Side-chain requirements of a nanobody designed against an actinomycete transposase

The target site posed a problem of mixed chemistry: on a mostly helical surface, arginines, glutamates and glutamines lay beside aromatic and aliphatic side chains, so a binder had to cover nonpolar surface while leaving polar groups with partners. The target was a transposase IS116/IS110/IS902 C-terminal domain-containing protein from Actinomycetes. All structures and binding outcomes described here were computed, and none was measured.

Target sequence: MATATTYTLRRLAQRIQALTTEARELEQQITAVLDAHAPQLLQRHGIGPDSAAALLISAGDNPDRMNSEPSFAALCGVSPIEASSGKTRRRRLNRGGDRRANAALYRIALTRSRCDQRTRDYLDRRTAQGLTRREAIRCVKRYIAREIYHLIQQLDLVTQPPATA

Starting nanobody: QVQLQESGGGLEQPGGSLRLSCATSGVTGSIYIMGWYRQAPGKQRELVATFYSSGSALYADFVEGRFTISRDNAKNTVYLQMNGLRPEDTAVYYCHALIDNEEEFYLDSYWGQGTQVTVSS

Computed backbone of the complex, before any changes:
């Protein structure tokens, strides 16, 4: 019993280490691609390579949802209509939101709520005004979705020397 | 109420120059991004150049060094200096501002009415 449990725990730890190394290598590759093609995205607080990749993949898989800020917000599950209507949560989620994109926004919001004073001040103010923390976080996620939407529009932009003429 | 007013469009020869201006008024928050888009007949609106609050400027590949975006903070005005104009630059040029509404914690997008640029061959 104890020997088999110890062996199993050792094998799991070895698998976790191997997967962690593989994840780190992939993150470095994603970071290199993002630094070359979309550096402005990684410059924002809380937007790491994993979150950026998830949002870019969602946008790339749903080009018809990138025609407006509201369409992208709906793709990410943070539409204002969902907050104001009182309709069931199942209807909002079942309308084709991308759960990976929503999770990426949540991770960014959590990082900012820990590390960004402006985000903390907003959350404190809104909860003092009667919002739940969940509702206030949803507002932060919506801000991030609009930010990401506009940054994605700039993926193919480049810097130029001022005197090329 | 936030308003964006473009000016400086017109008719020009290939190789010529125009300077577009976009004046902002009624801003109560901070400007996060300002930029220029263009839309030719029958085509979708496309981003030309962007100016971040950090002072960084980025350009579409088709600009090929011919345009320069700049800002005069004292006048709340963004400029697009367009040199080496080509017939394919013919379009309506729109100013865009992304403004951070601090009280609502919300980024609002505002557009000008557009200014026509025509480059005749």
């Amino acid at each position: 019993m104890a020997t088999a449990t110890t062996y199993t725990l050792r094998r799991l730890a070895q698998r976790i280490q191997a997967l962690t190394t593989e994840a780190r290598e992939l993150e470095q590759q994603i970071t290199a691609v993002l630094d070359a093609h979309a550096p402005q995205l990684l410059q924002r607080h809380g937007i790491g390579p994993d979150s950026a990749a998830a949002l870019l993949i969602s946008a790339g898989d749903n080009p018809d949802r990138m025609n407006s800020e509201p369409s992208f917000a709906a793709l990410c599950g943070v539409s204002p209509i969902e907050a104001s209507s009182g309709k069931t949560r199942r209807r909002r989620l079942n309308r084709g939101g991308d759960r990976r994109a929503n999770a990426a926004l949540y991770r960014i919001a959590l990082t900012r709520s820990r590390c960004d004073q402006r985000t903390r001040d907003y959350l404190d103010r809104r909860t003092a005004q009667g919002l739940t923390r969940r509702e206030a976080i949803r507002c932060v996620k919506r801000y991030i979705a609009r930010e990401i939407y506009h940054l994605i529009q700039q993926l193919d932009l480049v810097t130029q020397p001022p005197a090329t003429a | 109420q936030v308003q964006l007013q473009e000016s400086g469009g017109g008719l020009e020869q290939p190789g010529g120059s125009l300077r577009l201006s976009c004046a902002t008024s009624g801003v109560t928050g901070s400007i996060y991004i300002m930029g220029w888009y263009r839309q030719a007949p029958g085509k979708q609106r496309e981003l030309v150049a962007t100016f971040y609050s950090s002072g960084s400027a980025l350009y579409a590949d088709f600009v090929e060094g011919r345009f320069t975006i700049s800002r005069d903070n004292a006048k709340n005005t963004v400029y697009l200096q367009m040199n080496g104009l080509r017939p394919e630059d013919t379009a309506v040029y729109y100013c865009h501002a992304l403004i951070d509404n601090e009280e609502e914690f919300y980024l609002d997008s505002y557009w000008g009415q557009g200014t026509q640029v025509t480059v005749s061959s």

Residues were numbered sequentially along each chain, not by an antibody scheme. Each candidate was made from the best design so far by swaps in the nanobody's binding loops, CDR1 to CDR3.

1. The first candidate combined Ile33 to Phe in CDR1, Ala57 to Thr in CDR2 and Asn101 to Asp in CDR3. Ile33 had grazed target Gln154, Ala57 had grazed target Val158 and Thr159, and Asn101 had lacked a consistent partner. Together, the swaps were predicted to benefit binding, and all were carried forward. The nanobody shifted, with Phe33 lying against target His150 and Gln154, while Thr57 and Asp101 brushed target Gln40 and Arg118, respectively. The broad ring plausibly covered the helix better, but no swap could be credited alone.

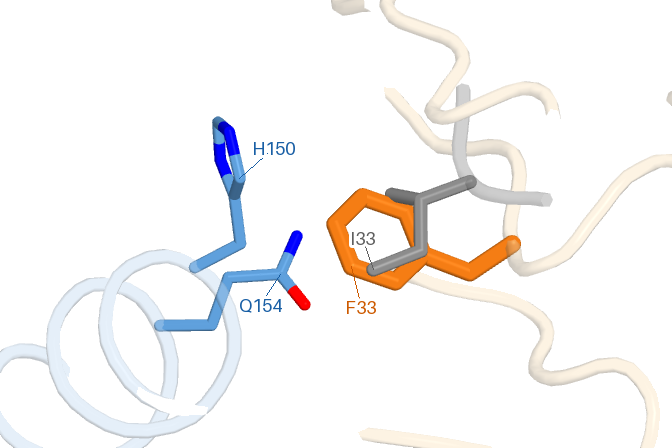
Ile33 to Phe, with the old side chain in gray, the new one in orange, and target His150 and Gln154 in blue. In every panel, a dashed line is a polar contact in that particular model; some don't hold up in repeat predictions, and the text doesn't count them.

2. This candidate carried Tyr52 to Phe and Leu58 to Asn in CDR2, and Phe105 to Ile in CDR3. Tyr52 had contacted target Gln40 and Leu151 and hydrogen-bonded to Gln154, Leu58 had rested on target Gln154 and Leu155, and Phe105 had nestled among target Arg118, Thr119, Tyr122, Val140 and Tyr143. Per the model, the set probably lowered affinity greatly. No reliable complex emerged, and the loss of a hydroxyl could not be separated from the changes in nonpolar packing.

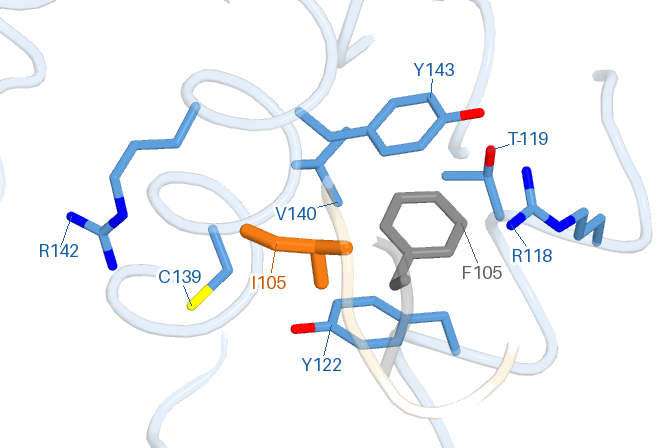
Phe105 to Ile, superimposed on the earlier design's pose, among target residues including Arg118, Tyr122, Val140 and Tyr143.

3. Ser53 to Thr in CDR2 accompanied Phe105 to Trp and Leu107 to Trp in CDR3. Ser53 had skimmed target Arg44, Phe105 had occupied the pocket by target Tyr122, and Leu107 had lain against target Tyr143, Arg146 and Glu147, its backbone hydrogen-bonded to Arg146. These swaps strongly disfavored predicted binding. The nanobody could not be placed with confidence, perhaps because one or both bulky indoles lacked room.

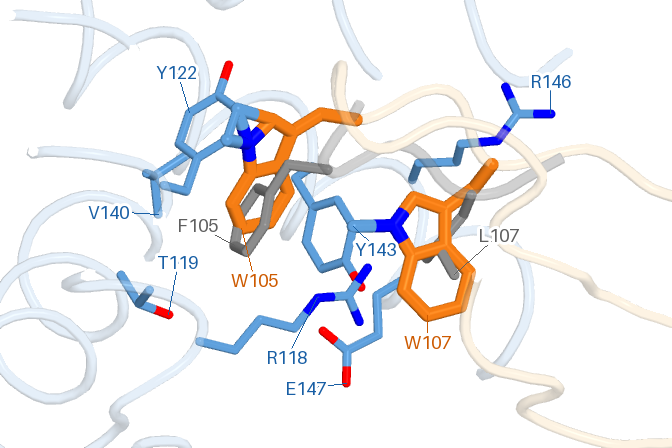
Phe105 to Trp and Leu107 to Trp, with target residues including Tyr122, Tyr143, Arg146 and Glu147.

4. Tyr32 to Ala shortened a CDR1 side chain that had both packed against and hydrogen-bonded to target Arg44 and Glu147. The swap was predicted to be detrimental to binding. Ala32 scarcely reached Arg44, and binder Tyr106 lost its hydrogen bond to target Arg146. A methyl group presumably could replace neither the ring's surface nor the hydroxyl's pairing with charged groups.

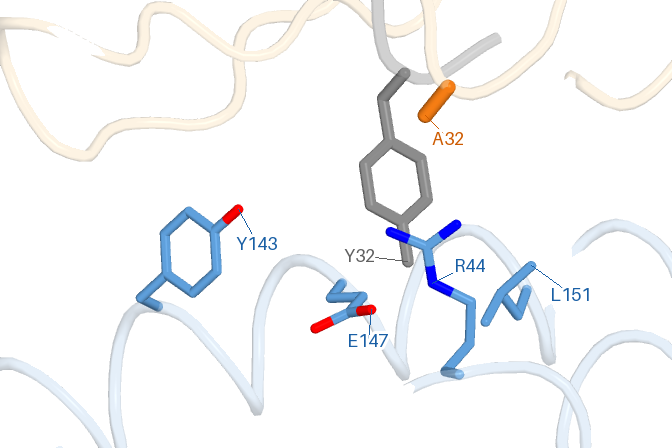
Tyr32 to Ala beside target Arg44, Tyr143, Glu147 and Leu151.

5. Tyr32 to Phe was joined by Ser56 to Lys in CDR2 and Ser109 to Phe in CDR3. Tyr32 had hydrogen-bonded to target Arg44 and Glu147, and Ser56 to target Gln43, while Ser109 had just reached target His150. Modelled affinity probably fell steeply. No dependable pose remained. The missing hydroxyl, a positive charge near target Arg44 or added bulk near His150 could each have contributed.

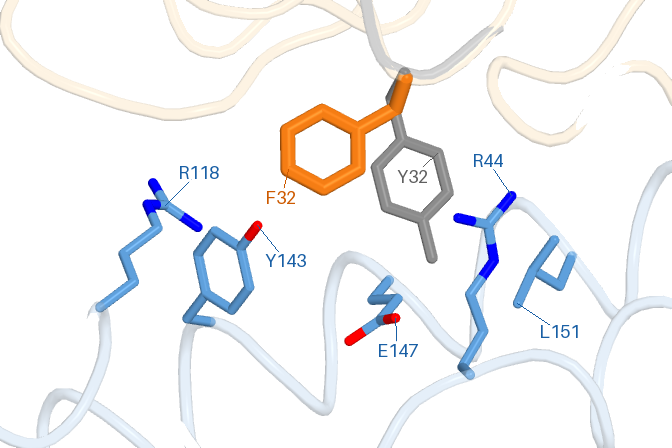
Tyr32 to Phe, superimposed on the earlier design's pose, with target residues including Arg44 and Glu147.

6. Phe33 to Leu replaced the ring resting on target His150 and Gln154. This swap weighed heavily against predicted binding. Leu33 kept no lasting contact with the target, and binder Phe105 lost its packing against target Thr119. Nonpolar character alone appeared insufficient here, possibly because leucine lacked the ring's reach and flat face.

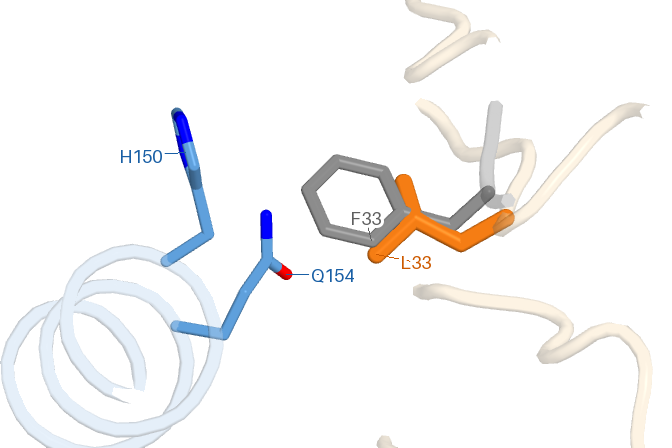
Phe33 to Leu beside target His150 and Gln154.

7. Phe105 to Ile was made alone, removing the ring surrounded by target Arg118, Thr119, Tyr122, Val140 and Tyr143. It was predicted to be highly detrimental to binding. No trustworthy complex was obtained, so this swap was enough to produce a loss like that of candidate 2. Isoleucine, which branches at the beta carbon next to the backbone, may have fitted the pocket or loop poorly.

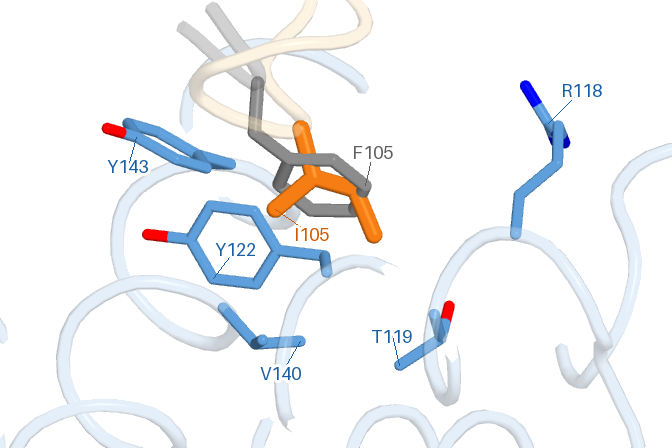
Phe105 to Ile among target Arg118, Thr119, Tyr122, Val140 and Tyr143.

8. Ser54 to Asp placed an acid in CDR2, where serine had hydrogen-bonded to target Gln43. Per the model, the swap probably boosted affinity, and this candidate became the best design so far. Asp54 formed a salt bridge with target Arg44, while binder Tyr32 let go of that arginine and binder Leu58 stopped packing against target Gln154. The charge pairing apparently outweighed those losses.

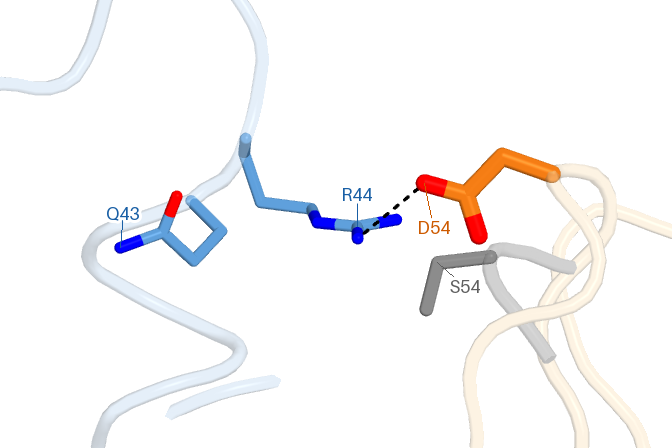
Ser54 to Asp beside target Gln43 and Arg44.

9. This candidate combined Asp54 to Ser, Thr57 to Ile and, in CDR3, Tyr106 to Ser. Asp54 had paired with target Arg44, Thr57 had brushed target Gln40, and Tyr106 had leaned on target Arg146. The set had a roughly neutral influence on predicted binding and was not kept. Ser54 returned to target Gln43, Ile57 found no regular partner, and Ser106 grazed target Tyr143 and Arg146. Binder Tyr32 regained its hold on Arg44, which may have offset the lost salt bridge.

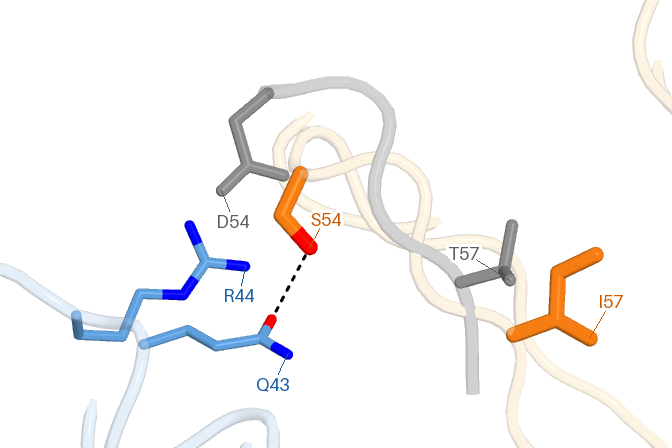
Asp54 to Ser and Thr57 to Ile, with target Gln43 and Arg44.

10. Tyr106 to Thr removed the ring lying against target Arg146. The swap was predicted to be about neutral for binding and was not adopted. Thr106 made only glancing contact with target Tyr143. Together with candidate 9, this suggested that the ring's packing contributed little.

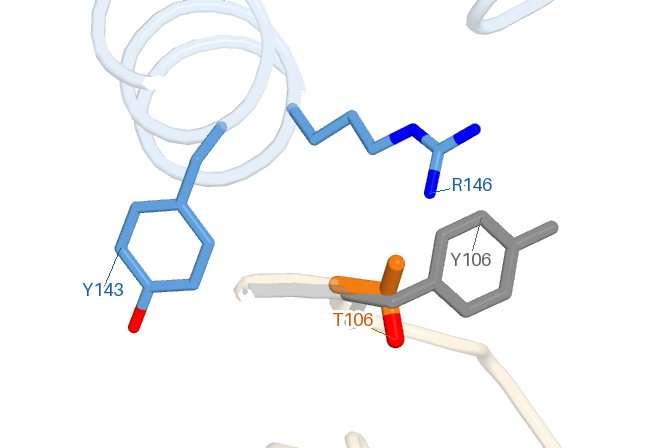
Tyr106 to Thr beside target Tyr143 and Arg146.

11. Phe105 to Leu changed the occupant of the pocket formed by target Arg118, Thr119, Tyr122, Val140 and Tyr143. Computed affinity was probably little altered, and Phe105 was retained. Leu105 preserved the packing except at Thr119. The pocket therefore seemed not to require an aromatic ring, and the contrast with isoleucine pointed to shape, since leucine branches farther from the backbone.

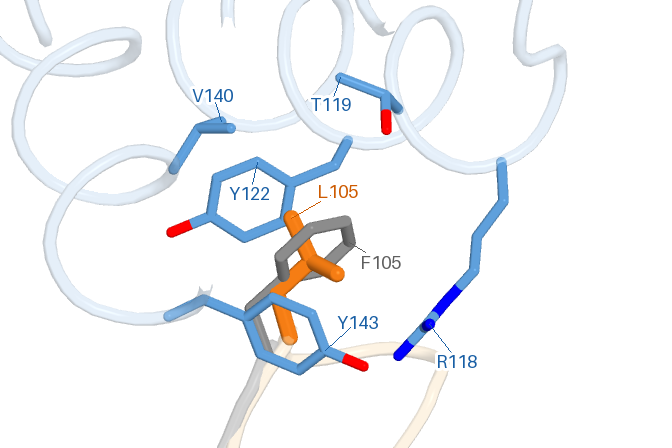
Phe105 to Leu among target Arg118, Thr119, Tyr122, Val140 and Tyr143.

12. Asp54 to Asn and Thr57 to Ala came with Glu102 to Pro in CDR3. Asp54 had formed the salt bridge to target Arg44, Thr57 had skimmed target Gln40, and Glu102 had rested against target Arg118. These swaps strongly disfavored modelled binding. The nanobody's placement became uncertain. Removing acids beside arginines or constraining CDR3 with proline could have been responsible.

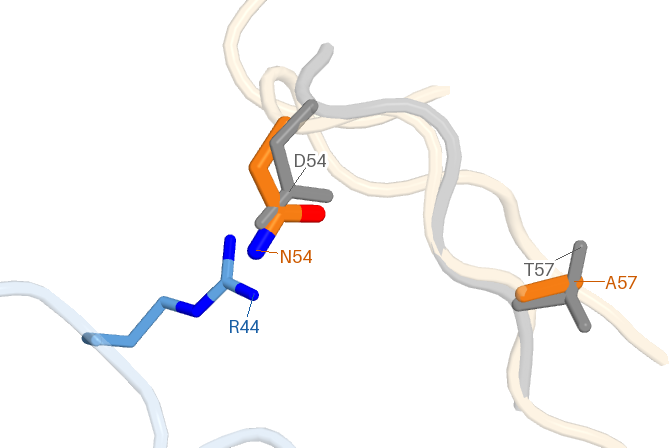
Asp54 to Asn and Thr57 to Ala, superimposed on the earlier design's pose, with target Arg44.

13. Ser53 to Asp added an acid next to binder Asp54, at a position then lacking persistent target contact. It was predicted to be essentially neutral for binding and was not carried forward. Asp53 formed a salt bridge with target Arg44, and binder Tyr32 and Tyr106 regained hydrogen bonds to target Arg44 and Arg146, respectively. Another acid perhaps added little because Arg44 already had a charged partner.

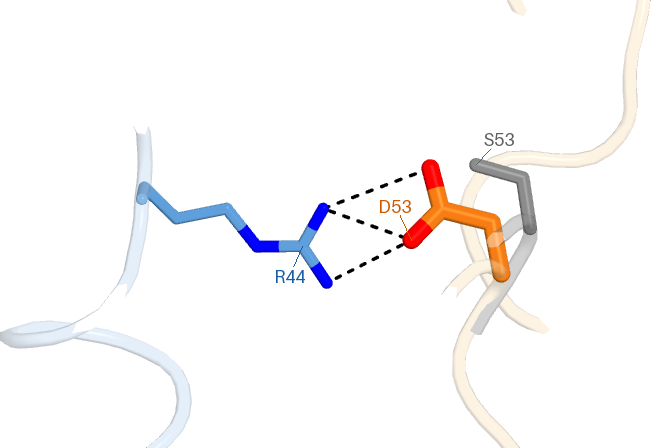
Ser53 to Asp beside target Arg44.

14. Leu107 to Thr introduced a smaller, polar side chain where leucine had packed against target Tyr143, Arg146 and Glu147. Per the model, affinity probably dropped sharply. No credible pose was found. Threonine was likely too short, or branched too early, to cover the target's tyrosine ring and the carbon stems of its charged neighbors.

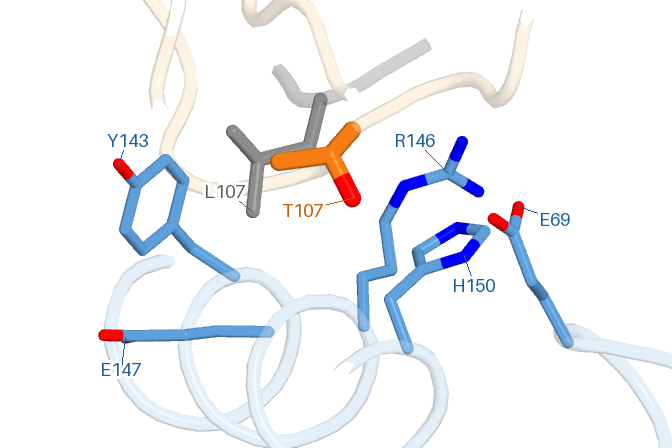
Leu107 to Thr, superimposed on the earlier design's pose, with target residues including Tyr143, Arg146 and Glu147.

15. Phe33 to Asn put an amide in place of the ring covering target His150 and Gln154. The swap disfavored predicted binding. Asn33 hydrogen-bonded to Gln154 but left His150 uncovered, and binder Thr50 lost its own bond to Gln154. The new polar contact may explain why the penalty was milder than with leucine, although neither residue reproduced the ring's packing.

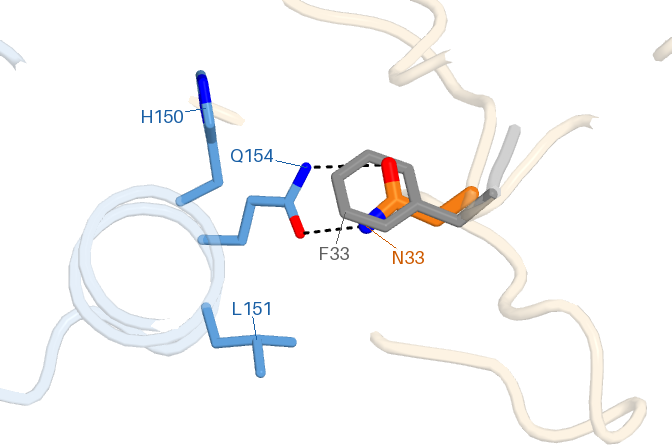
Phe33 to Asn beside target His150, Leu151 and Gln154.

16. Leu98 to Tyr enlarged a CDR3 side chain that had sat against target His150. It was predicted to be severely detrimental to binding. The complex could not be modelled reliably. With binder Phe33 also against His150, there may have been no room for another ring.

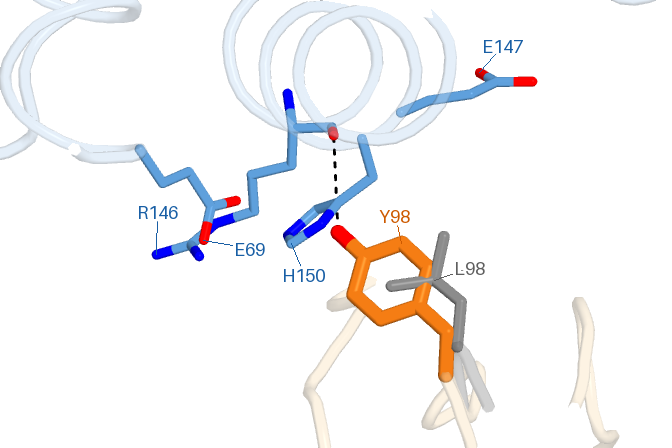
Leu98 to Tyr near target Glu69, Arg146, Glu147 and His150.

17. Tyr106 to Pro replaced the residue leaning on target Arg146. According to the model, this probably lowered affinity by a wide margin. No well-defined pose resulted. Because serine and threonine had been tolerated, the likely cause lay in the backbone, where proline restricts rotation and removes the amide hydrogen.

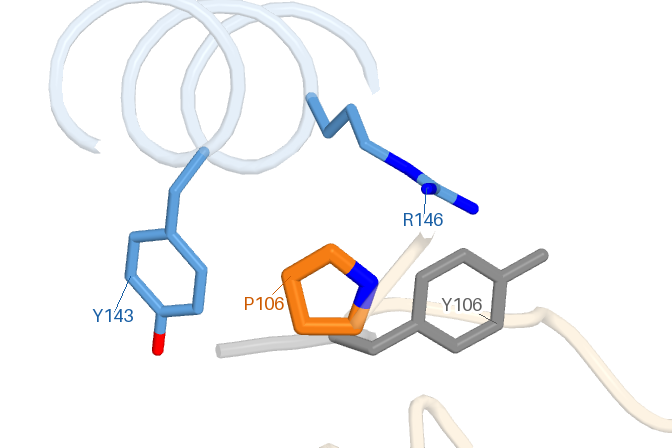
Tyr106 to Pro beside target Tyr143 and Arg146.

18. Leu107 to Ile moved the branch point of the side chain contacting target Tyr143, Arg146 and Glu147. The swap strongly disfavored computed binding. Ile107 touched the same residues, but the nanobody shifted: Phe33 left target His150 and Asp54 lost its salt bridge to target Arg44, although binder Tyr37 and Tyr106 gained hydrogen bonds. Beta branching, shared with threonine, may have been accommodated only at the expense of contacts elsewhere.

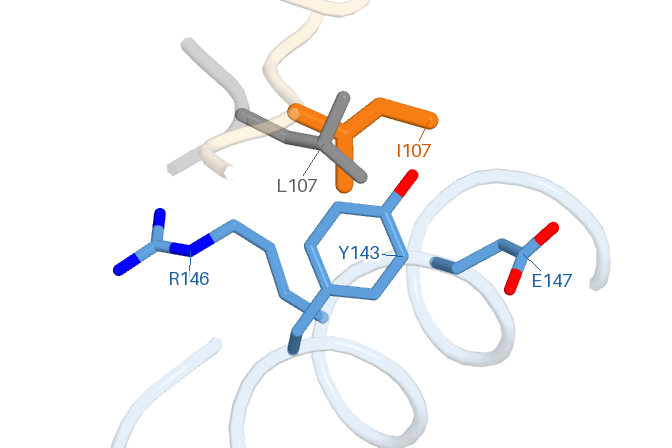
Leu107 to Ile against target Tyr143, Arg146 and Glu147.

The best design overall was candidate 8, carrying Ile33 to Phe, Ser54 to Asp, Ala57 to Thr and Asn101 to Asp. It was predicted to bind far better than the starting nanobody, with moderate confidence in the modelled interface.

Final sequence: QVQLQESGGGLEQPGGSLRLSCATSGVTGSIYFMGWYRQAPGKQRELVATFYSDGSTLYADFVEGRFTISRDNAKNTVYLQMNGLRPEDTAVYYCHALIDDEEEFYLDSYWGQGTQVTVSS

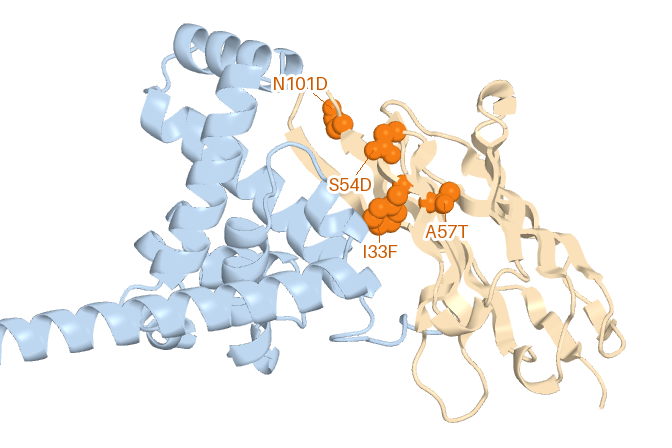
The whole final complex, with the target in pale blue, the nanobody in pale orange, and side chains differing from the start as orange spheres.

Overall, the predictions favored closely fitted nonpolar side chains: binder Phe33 and Leu98 against target His150, Phe or Leu at binder position 105 in the pocket by target Tyr122 and Val140, and binder Leu107 across target Tyr143, Arg146 and Glu147. Around these, they favored binder Tyr32 hydrogen-bonded to target Glu147 and an acid at binder position 54 facing target Arg44, though serine there did about as well in one combination. Binder Thr50 and Tyr52 bonded to target Gln154, and binder Asp100 paired with target Arg118, but none was tested alone. Binder position 106 accepted small polar residues, and an extra acid at 53 brought no clear gain. The binder changes that the predictions argued against were Ile at 105, Ile or Thr at 107, Pro at 106, Tyr at 98, and removal of the ring at 32 or 33.